The target was a PaaI family thioesterase from Bacteroidota.

Target sequence: MRKIYNPFAGQEGYNCFGCSPHNPYGLKMSFMETEDAVLSEWIFEENYTGYKDVLHGGIQATLMDEIASWYVFVKLKTGGVTSSMQVKYLRPVQGIGQTIRLEARLKEKHHRLAIMIVKLFDQSGELCSESEITYYVFPEELARKRLAFPPAQSFYLSDEI

Starting minibinder: GPTIAQLLNRLFMYLIYYFAAQGQRLDEEDGEDTEAEDDAVYKAQEDTLLAVSDIMDAHEASQ

Here is the predicted structure of the unmutated complex.
């Protein structure tokens, strides 16, 4: 399991709702990876409730979309946009202050479409929601030129290149 | 009104989302075509985006 660093954080104009550490209204997600997955731990803070003490379903979907984009960044080595997303809500995420866990894995890639499975677990390890997310991924040259996609090594510490 | 750079950025983003939606429709319509036909479509999409990107480069260089 290896930490993924956020090379976008130093870029001018970067204010991503999902992952910018500097967006005061954002989720401020951070990520780790294994051989076949991207992982995230995220603290359910009170300002993200739907029903009292319950994590808003739309925030769950946003967390899942963001980790899917990070799978594309670090496993597929490029950028992309969300084409479609199907979310299943299986159990409520109850308990403000808990750490939830997400994992994203590639289901299949067909041409420019990358289909990923994302799972979200509460602090007790219960599967609370899951999604199938399709990204349209770019050629790396376009991502670098037009979407500020950084060099691949910038996602890792220099002693891990 | 919008600048030329703004219009080019808007066109680029429209094409990205249009092509993303096109890929979904190709996969769903009547099962999978031959990979050669799909490859040609995806290549045309990439060529189009690269061409717009080249036009954006030329405009930026003229500023």
């Amino acid at each position: 399991m290896r930490k993924i660093y956020n090379p976008f954080a130093g870029q001018e104009g970067y204010n991503c709702f999902g992952c910018s550490p500097h967006n005061p209204y954002g989720l401020k997600m951070s990520f780790m990876e294994t051989e076949d997955a991207v992982l995230s731990e995220w603290i359910f803070e009170e300002n993200y409730t739907g029903y009292k003490d319950v994590l808003h379903g739309g925030i769950q979907a946003t967390l899942m979309d963001e980790i899917a984009s990070w799978y594309v960044f670090v496993k597929l080595k490029t950028g992309g946009v969300t084409s479609s997303m199907q979310v299943k809500y299986l159990r409520p995420v109850q308990g403000i202050g808990q750490t939830i866990r997400l994992e994203a894995r590639l289901k299949e890639k067909h041409h420019r479409l990358a289909i990923m499975i994302v799972k979200l677990f509460d602090q007790s390890g219960e599967l609370c929601s899951e999604s199938e997310i399709t990204y349209y991924v770019f050629p790396e040259e376009l991502a670098r030129k037009r979407l500020a996609f950084p060099p691949a090594q910038s996602f890792y510490l220099s002693d891990e290149i | 009104g919008p600048t030329i750079a703004q219009l080019l950025n808007r066109l680029f983003m429209y094409l990205i989302y249009y092509f993303a939606a096109q890929g979904q429709r190709l996969d769903e319509e009547d099962g999978e075509d031959t990979e050669a036909e799909d490859d040609a479509v995806y290549k045309a999409q990439e060529d189009t985006l690269l061409a717009v990107s080249d036009i954006m480069d030329a405009h930026e260089a003229s500023q």

All structures and binding outcomes described here were computed, and none was measured.

## Trial 1: E35H and E60N

On the binder's second helix, Glu35 grazed target His111, and Glu60 formed a salt bridge with target Arg146. Mutating both was predicted to be neutral, so the start remained the working design. Neither new residue kept a steady contact, suggesting that this salt bridge contributed little.

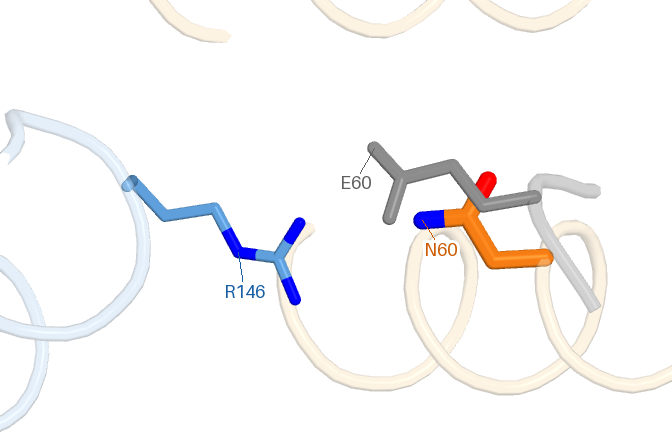
E60N beside Arg146, with the old side chain gray, the new one orange and the target residue blue. Dashes in these pictures mark polar contacts in a single prediction; the discussion ignores those that don't recur across predictions.

## Trial 2: Q24E and D39A

Gln24, on the first helix, hydrogen-bonded to target Ser84, while Asp39, on the second, bonded to and rested against target His111. The variant ranked higher and became the working design. Glu24 bonded to both Ser83 and Ser84 on a target strand and touched Thr134, whereas Ala39 hardly reached His111. A carboxylate plausibly suited the two serines, though either mutation could have been responsible.

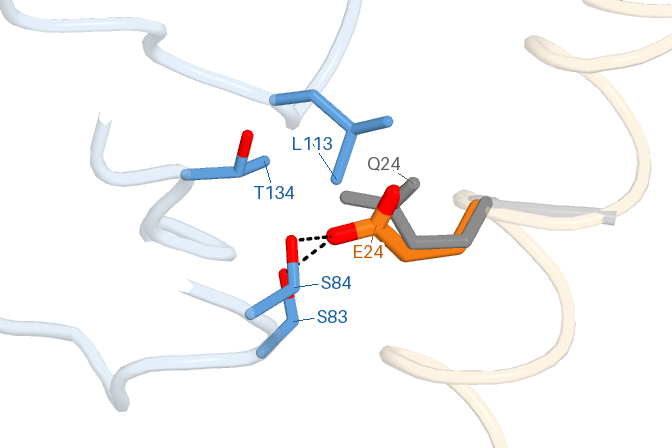
Q24E with target Ser83, Ser84, Leu113 and Thr134.

## Trial 3: S53Y

Ser53, on the second helix, lay against target Arg146 and made hydrogen bonds to it. Tyrosine was predicted to diminish binding and was dropped. It leaned on target Lys145 and Arg146 and bonded to the Lys145 backbone, but the serine's hydrogen bonds vanished, as did the salt bridges of binder Asp57. A small polar residue probably fitted Arg146 better.

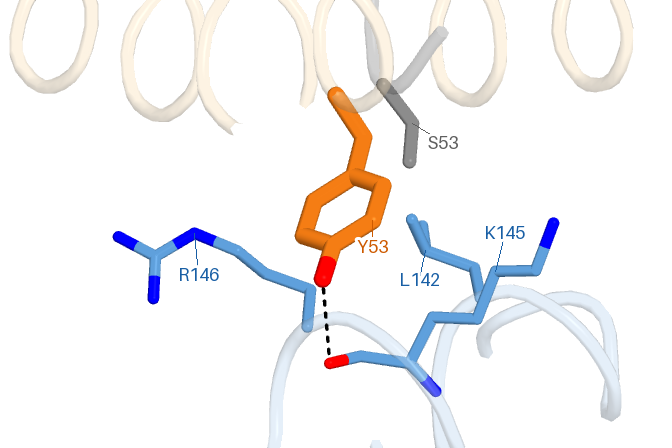
S53Y with target Leu142, Lys145 and Arg146.

## Trial 4: E35L and L49K

Glu35 now hydrogen-bonded to target His111, and Leu49, further along the second helix, touched target Leu142. The pair of mutations was predicted to be strongly deleterious and was discarded. No reliable bound structure emerged. Placing a charged lysine against a nonpolar patch may have been costly, but the loss of Glu35 could also have mattered.

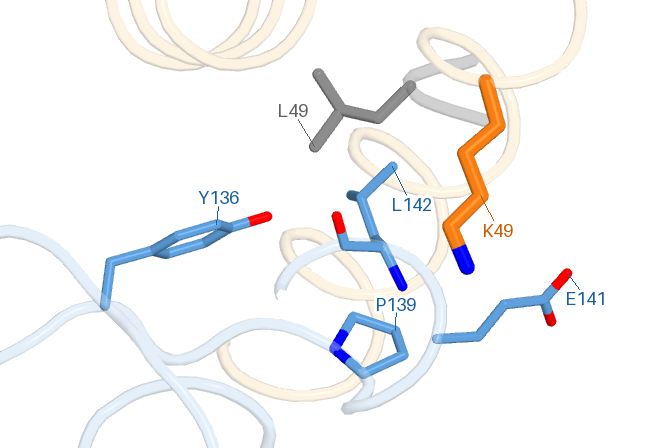
L49K overlaid on the working design's pose, near target Tyr136, Pro139, Glu141 and Leu142.

## Trial 5: G23M and E46W

Gly23, on the first helix, just reached target Leu113, and Glu46, on the second, rested on target Pro139. The modelled interaction got weaker, and neither mutation was kept. Met23 met target Leu113 and Tyr136, while Trp46 covered Arg112 and Val137 through Pro139, bonding to the Val137 backbone. These added contacts did not explain the decline.

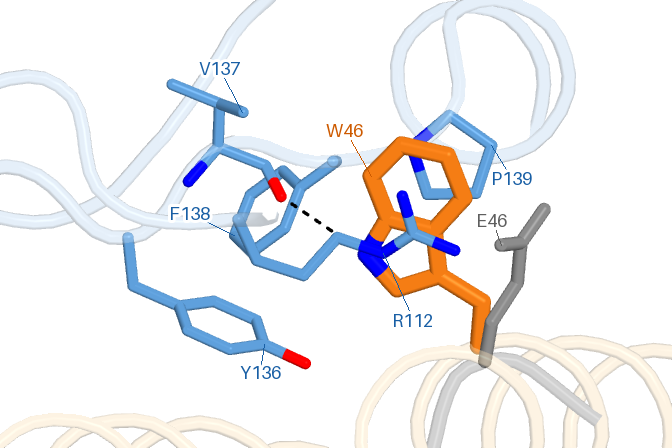
E46W with target Arg112 and Tyr136 through Pro139.

## Trial 6: F12W and Y17A

On the first helix, Phe12 lay against target Leu142 and Arg146, and Tyr17 against target Val81. The variant ranked far lower and was set aside. It could not be placed on the target with confidence. Crowding by tryptophan and lost packing at Val81 were both possible causes.

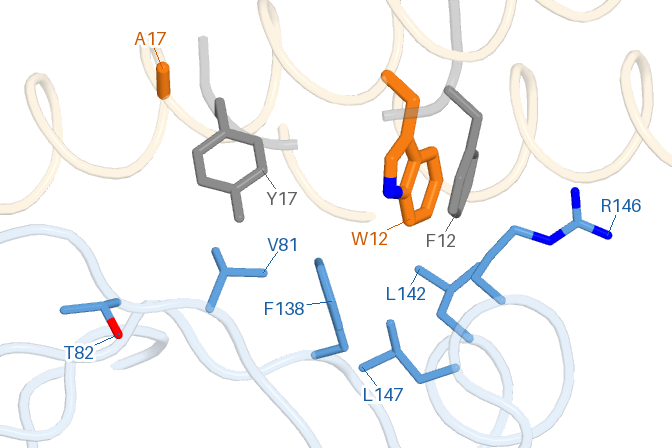
F12W and Y17A with target Val81, Phe138, Leu142 and Arg146.

## Trial 7: D27K and L50Y

Asp27, on the first helix, touched target Leu113, and Leu50, on the second, touched target Leu142. Together the mutations were predicted to boost binding, and both were carried forward. Lys27 stretched across target Leu113 and Ile115, while Tyr50 kept Leu142, added Pro139 and hydrogen-bonded to Glu141. Either longer side chain may have helped by covering more nonpolar surface.

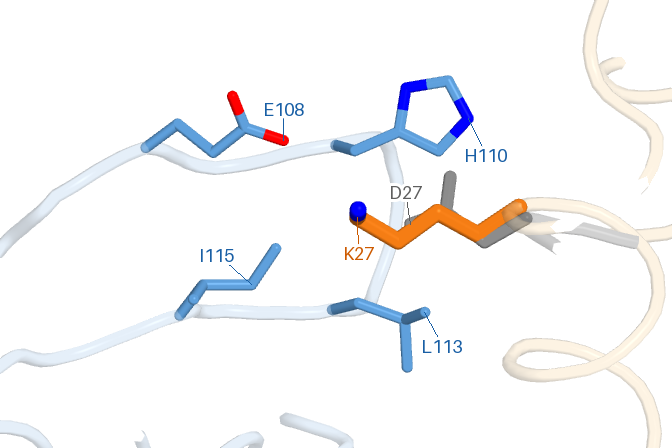
D27K with target Glu108, His110, Leu113 and Ile115.

## Trial 8: K27I and S53Y

Binder Lys27 spanned target Leu113 and Ile115, and Ser53 still bonded to target Arg146. This variant was predicted to bind worse and was not kept. Ile27 traded Ile115 for target His110, and Tyr53 packed against target Leu142, Lys145 and Arg146 without hydrogen bonds. Losing the serine's bonds again offered a likely reason, with the effect of K27I unresolved.

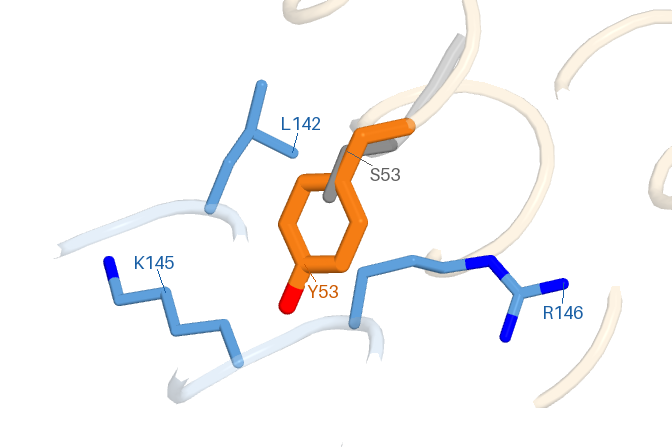
S53Y beside target Leu142, Lys145 and Arg146.

## Trial 9: E46W

Binder Glu46 now formed a salt bridge with target Arg112 besides touching Pro139. Alone, tryptophan was predicted to be neutral, and the working design stood. It made the same contacts as in trial 5, so its broad packing perhaps just offset the lost salt bridge. This cast suspicion on G23M in that earlier trial, although the surrounding sequence had since changed.

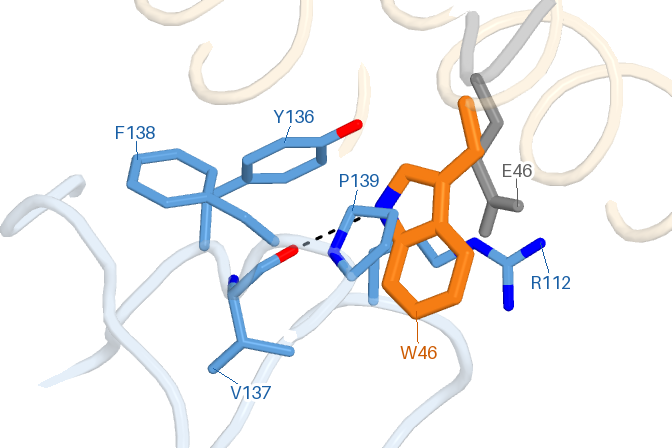
E46W beside target Arg112, Val137, Phe138 and Pro139.

## Trial 10: Y42F

Tyr42, on the second helix, sat against the target's loop residues His111 and Arg112, as well as Tyr136. Removing its hydroxyl was predicted to be beneficial, and Phe42 joined the working design. The ring kept those partners and added target His110 and Leu113. With no polar tip to accommodate, it probably settled more snugly against the loop.

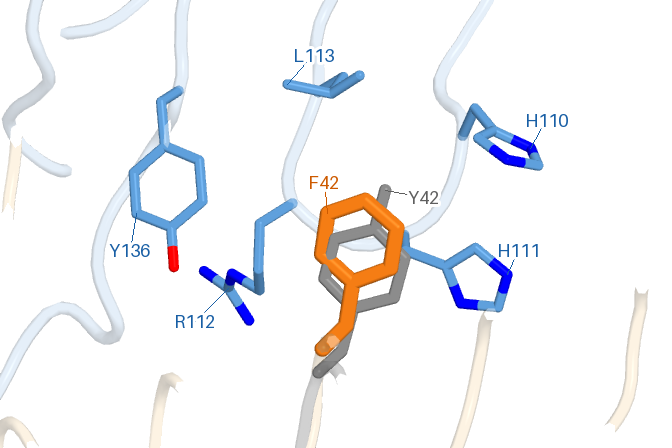
Y42F with target His110 through Leu113 and Tyr136.

## Trial 11: E24H and Y50L

Binder Glu24 bonded to target Ser83 and Ser84, while Tyr50 engaged target Pro139, Glu141 and Leu142. The modelled interaction got much weaker, so both residues stayed as they were. His24 only brushed the serines, and Leu50 retained just Leu142. The lost hydrogen bonds and the reduced packing could each have contributed.

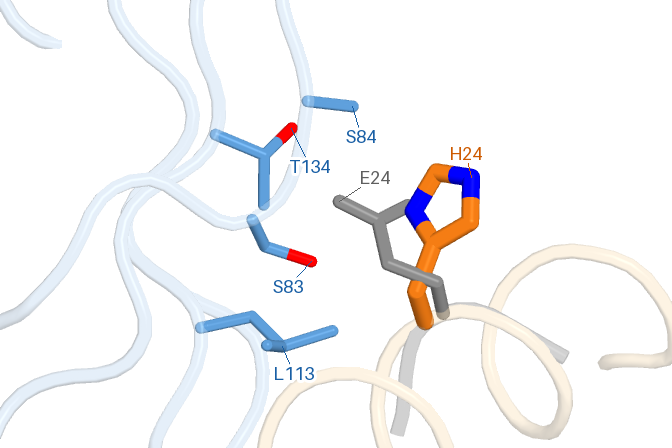
E24H with target Ser83, Ser84, Leu113 and Thr134.

## Trial 12: I16A and D30S

Ile16, on the first helix, contacted target Val81 and Phe138, whereas Asp30, in the binder's loop, had no lasting partner. The variant was predicted to bind better and became the working design. Ala16 kept only Phe138 and Ser30 remained free, but binder Phe12 and Leu49 now reached Phe138 too. A smaller residue at 16 may have let its neighbours close in, though an indirect effect of D30S was also possible.

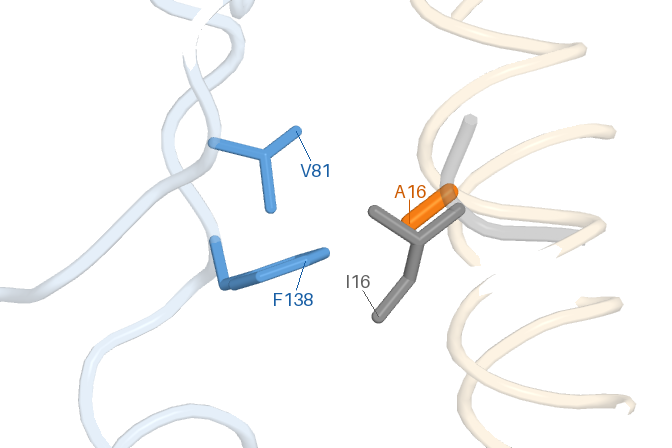
I16A with target Val81 and Phe138.

## Trial 13: F12N and D57E

Binder Phe12 rested on target Phe138 and Arg146, and Asp57, on the second helix, formed salt bridges with target Lys145 and Arg146. The mutations were predicted to diminish binding sharply and were dropped. Asn12 scarcely reached Arg146, and Glu57 paired with Lys145 alone. Lost aromatic packing was a likely cause, perhaps compounded by the longer acid's poorer placement.

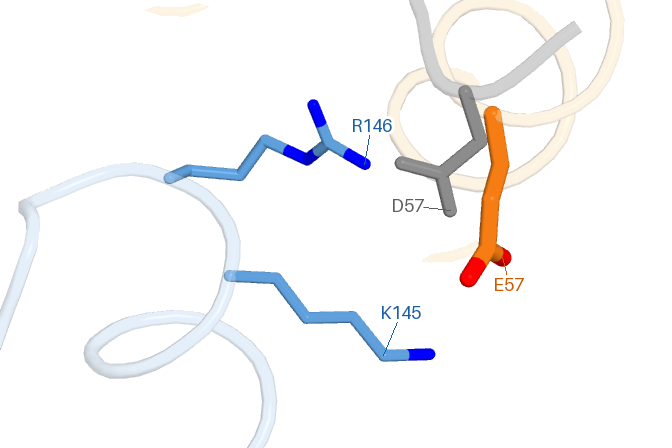
D57E with target Lys145 and Arg146.

## Trial 14: A20G

Ala20, on the first helix, nestled against target Ser83 and Tyr136. Glycine ranked about the same, so alanine stayed. Gly20 gave up that packing but made a backbone hydrogen bond to Ser83, while binder Ala16 and Leu49 picked up contacts. The gains and losses apparently balanced.

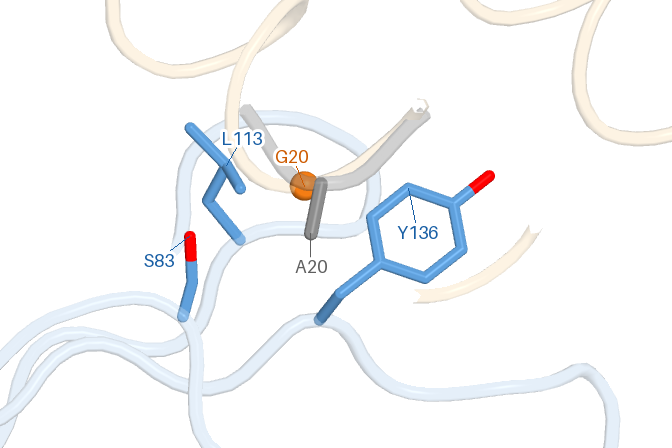
A20G with target Ser83, Leu113 and Tyr136.

## Trial 15: F42L and Y50I

Binder Phe42 covered target His110 through Leu113, and Tyr50 lay on target Pro139 and Leu142. Replacing both rings was predicted to be deleterious, and the working design was unchanged. Leu42 held only His111, Ile50 skimmed Leu142, and binder Phe19 and Gln45 lost target Tyr136. The aliphatic side chains seemed too small for these surfaces, although their effects were not separated.

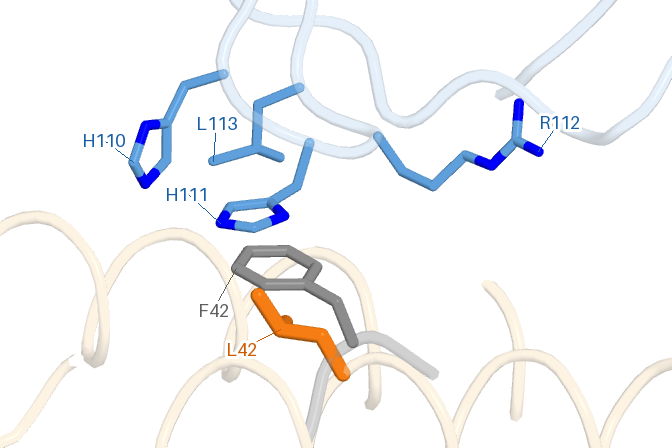
F42L with target His110, His111, Arg112 and Leu113.

## Trial 16: A16F and F42Y

Binder Ala16 touched target Phe138, and Phe42 spanned target His110 through Leu113. This variant ranked much lower and was discarded. Phe16 added target Tyr136, but Tyr42 retained only His111. Trial 10 had already favored phenylalanine at 42, and bulk at 16 may have further disturbed the fit.

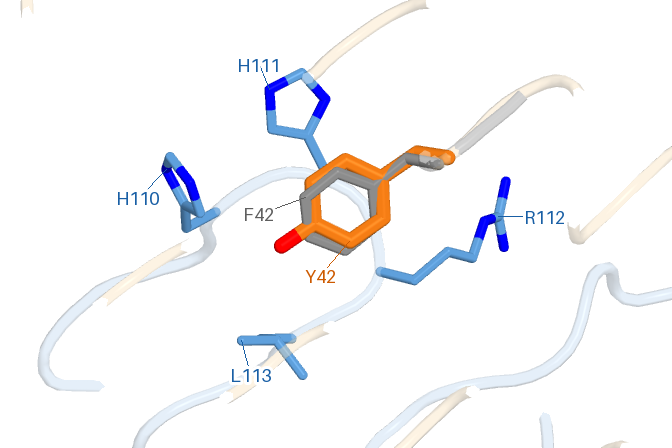
F42Y beside target His110 through Leu113.

## The best design and what the target favored

The working design from trial 12 was the best overall and was predicted to bind far better than the start. It carried I16A, Q24E, D27K, D30S, D39A, Y42F and L50Y.

Final sequence: GPTIAQLLNRLFMYLAYYFAAQGERLKEESGEDTEAEDAAVFKAQEDTLYAVSDIMDAHEASQ

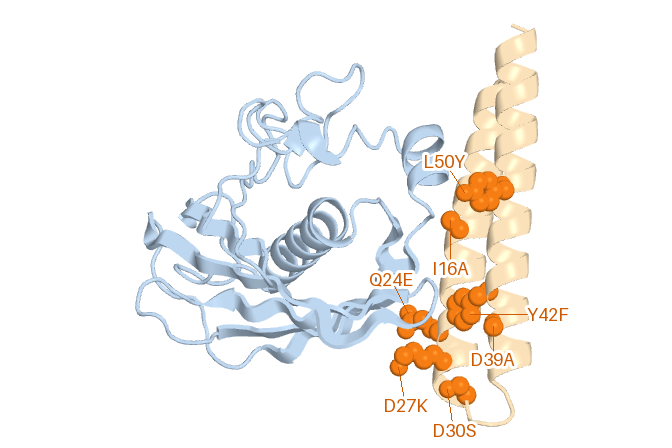
The final complex, with the target pale blue, the binder pale orange and side chains that differ from the start as orange spheres.

The predictions favored aromatic rings at particular binder positions: Phe42 against target His110 through Leu113, Phe12 against Phe138 and Arg146, and Tyr50 against Pro139 and Leu142. Of these, only position 42 was tested alone. Small residues suited binder positions 16 and 20, while Tyr17, Phe19, Gln45 and Leu49 completed the packing around target Val81, Tyr136 and Phe138.

Among polar side chains, the higher-ranked designs had Glu24 facing target Ser83 and Ser84, and Lys27 lying across target Leu113 and Ile115, with a salt bridge to Glu108 in the final model. Binder Ser53 and Asp57 offered a small hydroxyl and a short acid to the target's basic patch at Lys145 and Arg146.

The predictions disfavored tyrosine at binder positions 42 and 53. Paired mutations also argued, less directly, against bulk at 16 or 23, lysine at 49, histidine at 24, and replacing the rings at 12, 17, 42 or 50. Extra contacts alone did not ensure better predicted binding, which appeared to depend on each side chain fitting without displacing its neighbours.